# Minibinder mutations against a Bacteroidota single-stranded DNA-binding protein

A phenylalanine on a β-strand marked one end of the site on the target, a single-stranded DNA-binding protein from Bacteroidota. A 67-residue helical minibinder lay across this strand and its neighbors. All structures and binding changes described here were computed, not measured.

Target: MEIIGRVTKDAQVRKLKDGRELVAFSIAINDHYKTKSGEKREETTYINCSYWVNVKAAELIRKGGIVSLFGRIGLNAYKSMDGDFHAHLTFHVNAFKVIAQQKKGTAKEYQPVSAGADNDDLPF

Starting binder: GQSEEEEERIRRAFLSLVRELRRLMRRTGDRREFRRVIRKIKEMAEELGLYDLAREVEREFREFERQ

Computed backbone of the complex, before any changes:
Amino acid sequence: MEIIGRVTKDAQVRKLKDGRELVAFSIAINDHYKTKSGEKREETTYINCSYWVNVKAAELIRKGGIVSLFGRIGLNAYKSMDGDFHAHLTFHVNAFKVIAQQKKGTAKEYQPVSAGADNDDLPF
Amino acid sequence: GQSEEEEERIRRAFLSLVRELRRLMRRTGDRREFRRVIRKIKEMAEELGLYDLAREVEREFREFERQ
């Protein structure tokens, strides 16, 4: 199953109590359509994603980036400490590709002539 | 009552998830994964004793599959 969306916040590495690590992030998927009455609508679906293969992926999955994710859709449901019920979609990511990044003055930080710059713009 | 308001919040949350899943299925076409997740929602509703909700979730999914 493949989904495509925009990363809402920089991905974070999370370490579980059992020592396992994962890359956690969320994406937004926008839908635009017209109703039968001709009314224009926009709907956004937010999905909480996890990637367990390589924690270095967090360096590539940044706020505003567009990603293609291959994996499995799921859900999470729980009752919060204040008693409210929450349910949301999840996505277990088996593979990903960065389609586009949002630029944030990266050229100024890398010093154009620096030999120590890694090739960090490659999509996967 | 309090229990009635809690049940309505749960109902809204699960039906919202079903609508989101339907949008995703239209984009991807992966009916097997969709069916799996819908079954989990139905099972969770049944575990909570919300059998009317479980039937509604099943009905909405069957209507989508016919399209």
């Amino acid at each position: 199953m493949e989904i495509i969306g925009r990363v809402t916040k920089d991905a974070q590495v999370r370490k579980l109590k059992d020592g396992r690590e994962l890359v956690a992030f969320s994406i937004a998927i926008n839908d635009h359509y017209k109703t039968k009455s001709g009314e224009k609508r926009e709907e956004t679906t937010y999905i909480n994603c996890s990637y367990w293969v390589n924690v270095k992926a967090a360096e590539l999955i940044r706020k505003g980036g567009i990603v293609s994710l291959f994996g499995r859709i799921g859900l999470n449901a729980y009752k919060s400490m204040d008693g409210d019920f929450h349910a949301h979609l999840t996505f277990h990511v088996n593979a990903f590709k960065v389609i586009a990044q949002q630029k944030k003055g990266t050229a100024k930080e890398y010093q154009p002539v620096s030999a120590g710059a890694d090739n960090d713009d490659l999509p996967f | 009552g309090q229990s009635e308001e809690e049940e309505e919040r749960i109902r809204r949350a699960f039906l919202s998830l079903v609508r989101e899943l339907r949008r995703l299925m239209r984009r991807t076409g992966d009916r097997r994964e969709f069916r799996r997740v819908i079954r989990k929602i139905k099972e969770m509703a049944e575990e909570l004793g919300l059998y009317d909700l479980a039937r509604e979730v099943e009905r909405e999914f069957r209507e989508f599959e016919r399209q």

Each variant was built from and compared with the template, the best design up to that point. All mutations were in the binder.

## I10V and E20G

In helix 1, I10 rested against target F85 and E20 against target T45. When I10V and E20G were modeled, the complex was destabilized. V10 still reached F85, while G20 only grazed target T45 and L89. Either shortened side chain could have been responsible.

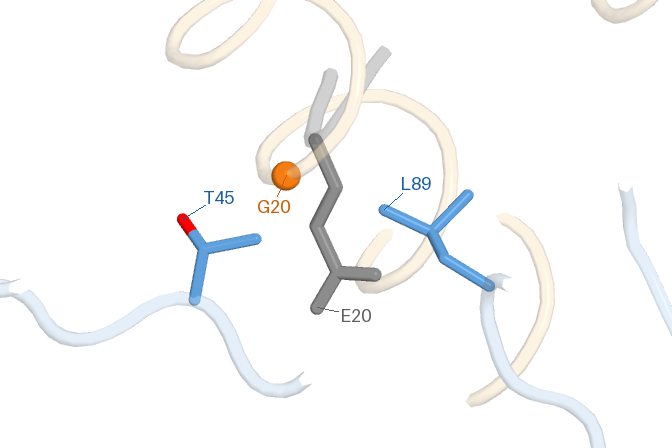
E20G near target T45 and L89, with the old side chain gray, the new residue orange and target residues blue. Each close-up shows one of several predicted models, with close polar atoms joined by dashes; the text follows the consensus of the predictions, so the two can differ.

## I10V, E33S and E46R

I10V was next combined with two helix 2 mutations: E33S, at a salt bridge to target R72, and E46R, outside the interface. Predicted binding was weaker than the template's. S33 met target M1 instead, and binder F14 and L17 lost contact with target A87. The missing salt bridge may have contributed, although I10V was common to both setbacks.

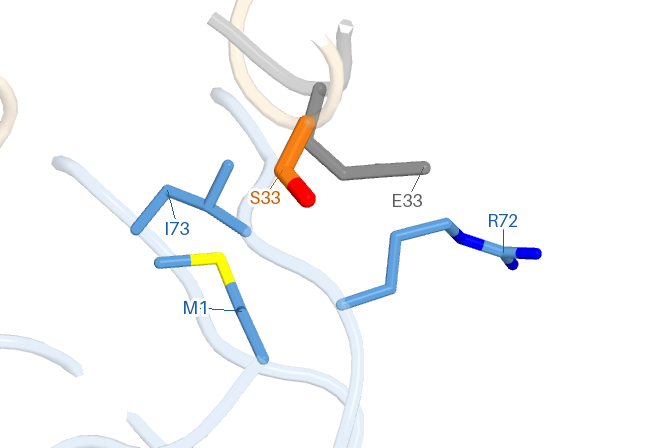
E33S with target M1, R72 and I73.

## R23P, L24N and D30Q

R23 formed salt bridges with target D31 and E43, L24 covered target I47 and I73, and loop residue D30 brushed target M1. Together, R23P, L24N and D30Q greatly weakened predicted binding. The variant could not be placed reliably. Proline probably disrupted helix 1 besides removing the charge, and asparagine was ill suited to a hydrophobic patch.

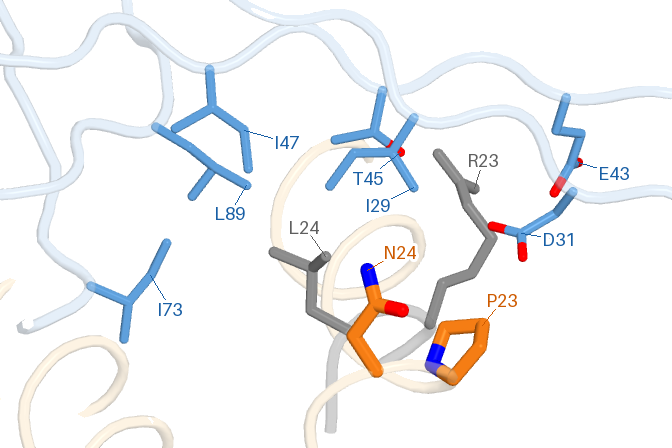
L24N and R23P laid onto the earlier design's pose, near target D31, E43, I47 and I73.

## E5A and F14L

E5 had no lasting target contact, whereas F14 lay against target F85 and A87. E5A with F14L left the binder's predicted hold about as it was. L14 kept only the F85 contact, suggesting that an aromatic ring was dispensable here.

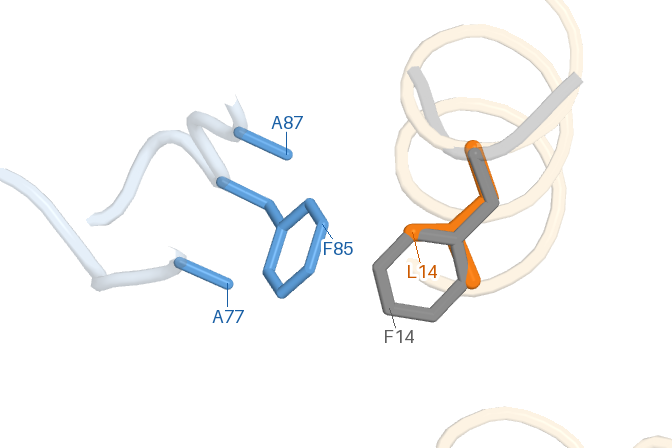
F14L with target A77, F85 and A87.

## I10D and L17Q

I10 contacted target F85, and L17 spanned target A87, H88 and L89. With I10D and L17Q introduced, the binder was predicted to be a much looser partner. Q17 hydrogen-bonded to the backbone of L89, but binder E6 and R27 lost their salt bridges. One hydrogen bond probably could not repay placing polar groups on a largely nonpolar surface.

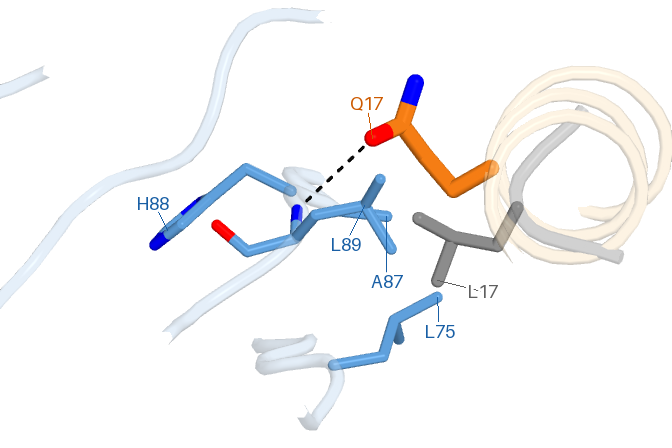
L17Q with target L75, A87, H88 and L89.

## D30N and K40S

D30 and K40 lightly touched target M1 and L75, respectively. The D30N/K40S pair was judged detrimental to predicted binding. N30 and binder F34 both settled against M1, and S40 remained marginal, so the contacts did not explain the loss.

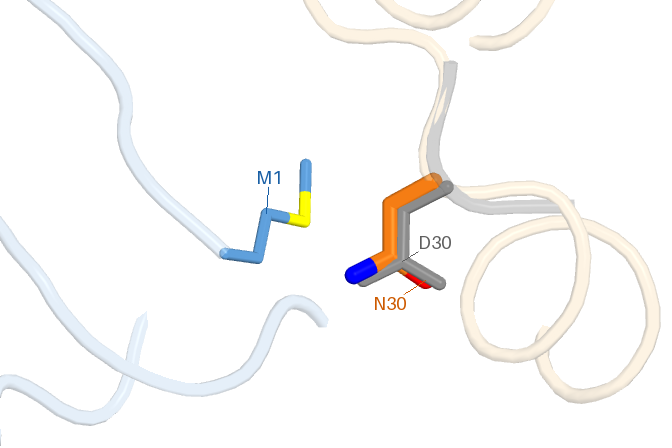
D30N with target M1.

## E6G, L17D and R27M

E6 and R27 formed salt bridges with target K79 and D31, on either side of L17 and its contacts with target A87–L89. Modeling E6G, L17D and R27M strongly destabilized the complex. No dependable binding arrangement emerged. Burying aspartate was probably costly, although the removal of two charged partners confounded that reading.

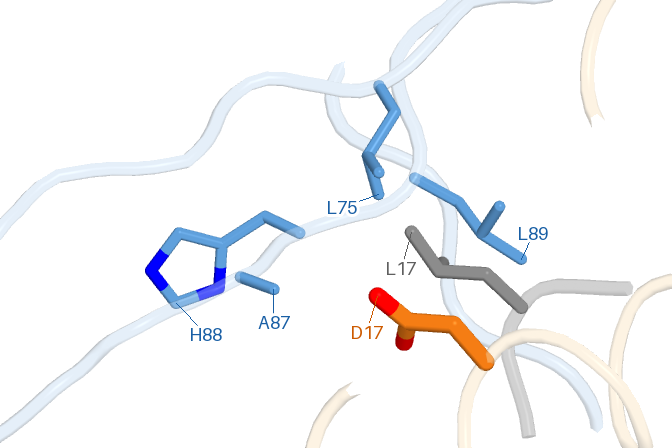
L17D with target L75, A87, H88 and L89.

## I10L and F14E

I10 and F14 both leaned on target F85. For the I10L/F14E variant, computed binding was far weaker than the template's. Its position on the target was uncertain. Since leucine preserved hydrophobicity, the charged glutamate beside the target's ring was the likelier cause.

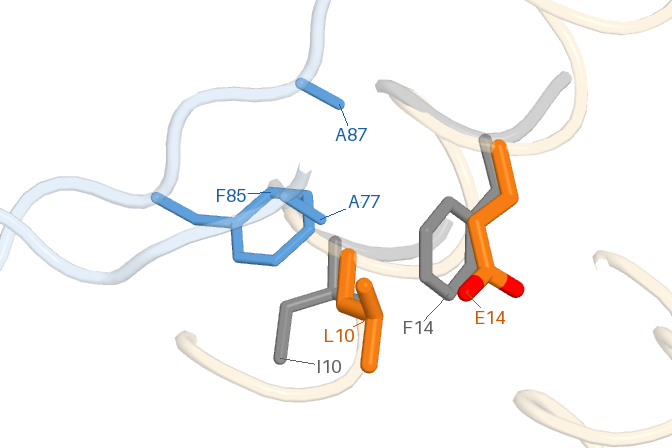
F14E and I10L with target A77, F85 and A87.

## F14L, L48Q and E60R

F14 contacted target F85 and A87, while L48 (helix 2) and E60 (helix 3) had no persistent partners on the target. F14L, L48Q and E60R strengthened predicted binding, and this variant became the template. L14 retained F85, Q48 approached target K79, and binder R9 gained a salt bridge to target D84. F14L had been neutral alongside E5A, so the other mutations may have mattered, although neither was isolated.

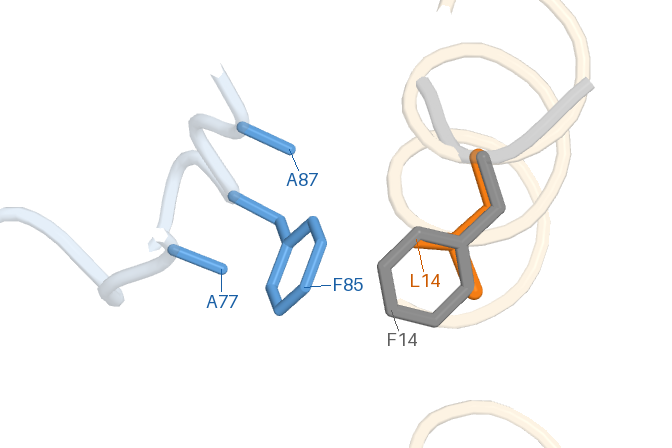
F14L with target A77, F85 and A87.

## R9Y and E33F

R9 and E33 paired with the oppositely charged target D84 and R72. R9Y and E33F left the predicted hold much looser. Y9 hydrogen-bonded to the backbone of target F85, and F33 lay against target M1. These aromatic contacts apparently did not replace two salt bridges.

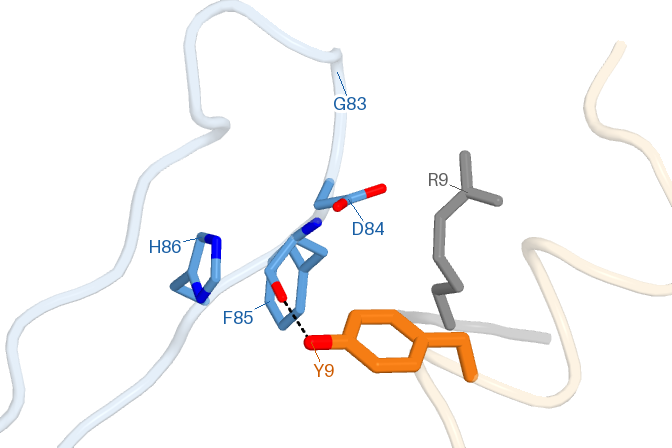
R9Y with target G83, D84, F85 and H86.

## I10V, E20G and I41A

I10, E20 and I41 contacted target F85, T45 and L75, respectively. Introducing I10V, E20G and I41A made the binder a looser partner in the prediction. V10 kept its contact, but G20 and A41 scarcely reached the target. Reduced hydrophobic coverage was a plausible cause, and I10V had again accompanied a loss.

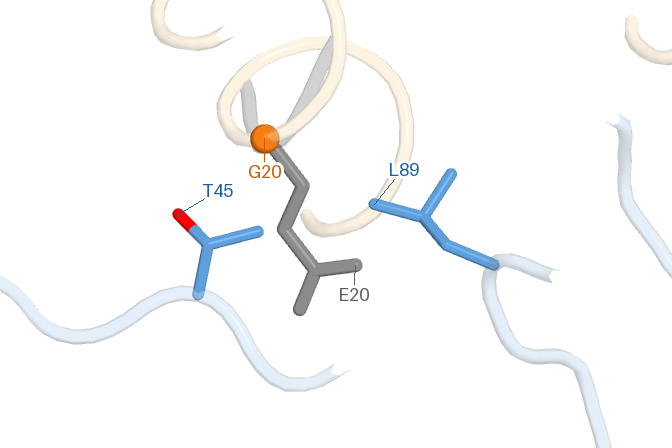
E20G with target T45 and L89.

## M44V and E65L

M44, in helix 2, covered target L75 and A77, while E65, in helix 3, lay outside the interface. M44V with E65L proved essentially inconsequential for predicted binding. V44 kept A77 and exchanged L75 for target F85, perhaps an even trade.

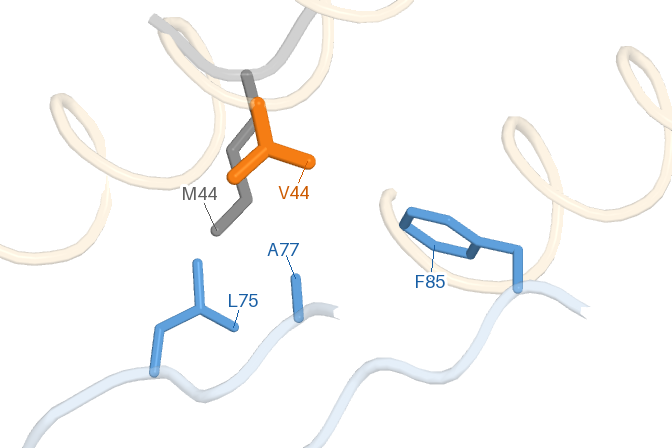
M44V with target L75, A77 and F85.

## E20G and M44V

E20 lay against target T45, and M44 against target L75 and A77. When E20G and M44V were modeled together, the complex was stabilized, and both were carried into the template. V44 again reached target F85. Binder R23 gained a hydrogen bond to the backbone of target T44, although R9 lost its salt bridge. Removing E20 may have eased repulsion from target E43. The result also cast suspicion on I10V in the earlier E20G variants.

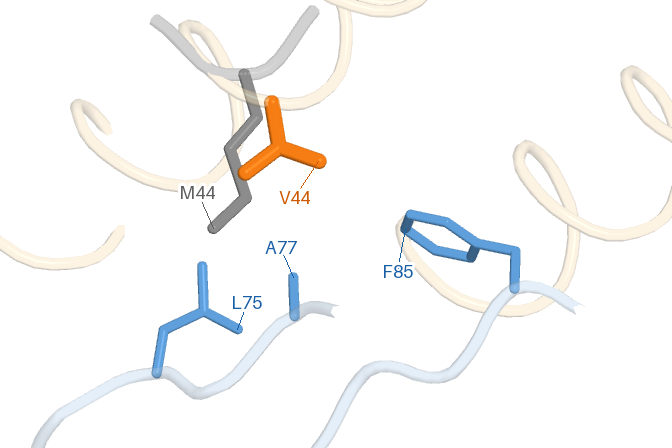
M44V with target L75, A77 and F85.

## E6A and R23Y

E6 now only skimmed target G83, while R23 bridged target D31 and E43 and hydrogen-bonded to target T44 and T45. Predicted binding of the E6A/R23Y variant was on par with the template's. A6 had no lasting contact. Y23 lay against target I29 and D31 and bonded to the backbone of target N30. Binder R19 took up a salt bridge with E43, possibly compensating for the arginine.

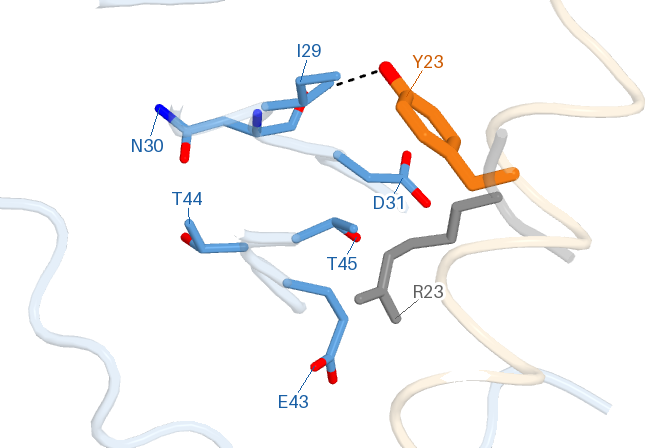
R23Y with target I29, N30, D31, E43, T44 and T45.

## I10M and R36E

I10 contacted target F85. R36 lay against target R72, despite their like charges, and hydrogen-bonded to the backbone of target I73. I10M and R36E weakened predicted binding. M10 still met F85, but E36 lost steady contact and binder E33 lost its salt bridge to R72. The interactions of R36 may have outweighed its repulsion, although I10M could also have contributed.

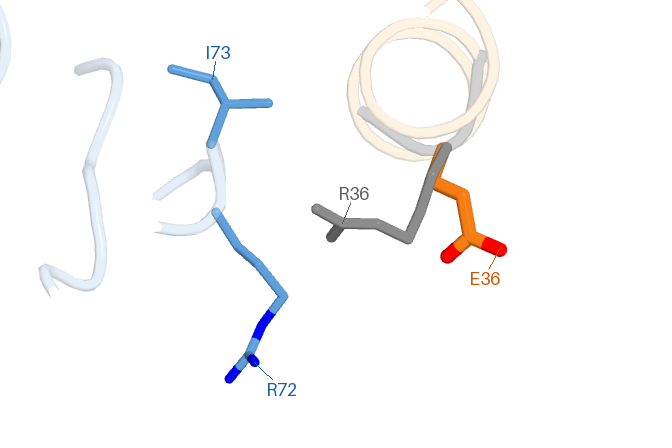
R36E with target R72 and I73.

## A13S and F34V

A13 in helix 1 touched target F85, and F34 in helix 2 touched target M1. A13S and F34V tightened the predicted hold, and both were retained. Each new residue made only slight contact, while binder L24 engaged target I73 and D30 engaged target M1. A small resettling of the binder may have helped, but the contacts gave no clear explanation.

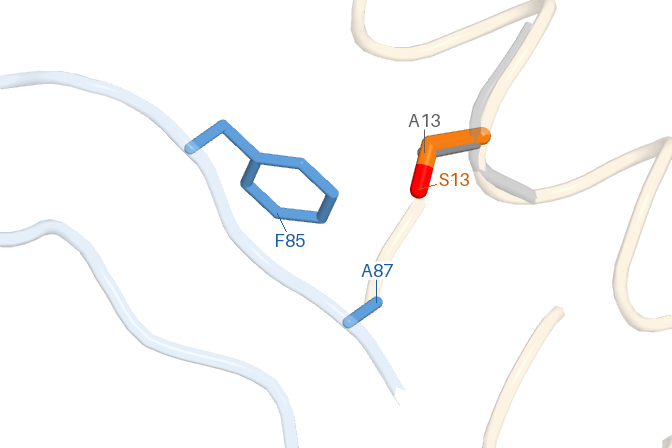
A13S with target F85 and A87.

## The resulting design and the target's preferences

The best design carried A13S, F14L, E20G, F34V, M44V, L48Q and E60R, and its predicted binding was far stronger than that of the starting binder.

Final binder: GQSEEEEERIRRSLLSLVRGLRRLMRRTGDRREVRRVIRKIKEVAEEQGLYDLAREVERRFREFERQ

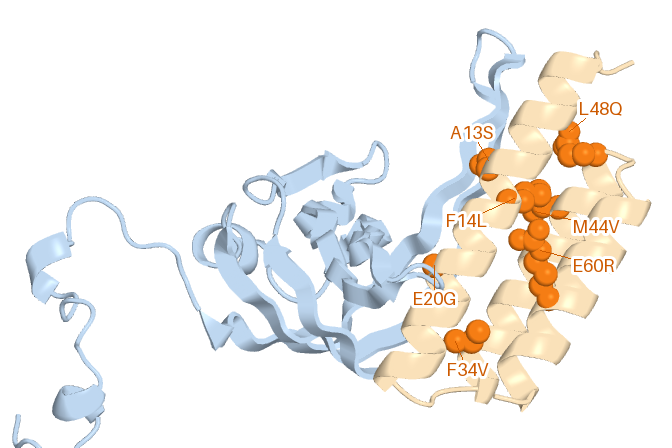
The whole final complex, with the target pale blue, the binder pale orange and side chains differing from the start as orange spheres.

The predictions favored a hydrophobic binder face along the target's strands. Binder I10, L14 and V44, joined by Q48, surrounded target F85. Binder L17 and L21 covered target L89, while L24, V37 and I41 covered target I47 and I73–L75. Leucine sufficed at position 14, whereas every variant that replaced I10 fared worse, though always alongside other mutations.

At the margins, the predictions favored keeping binder E33 and R36 beside target R72, and binder R23 and R27 facing the acidic patch of target D31 and E43. Tyrosine was tolerated at position 23, and small residues fitted at positions 13, 20 and 34. The changes to avoid, as inferred from combined mutations, were polar or acidic residues at positions 10, 14, 17 and 24, proline within helix 1, and the loss of the salt bridge to target R72.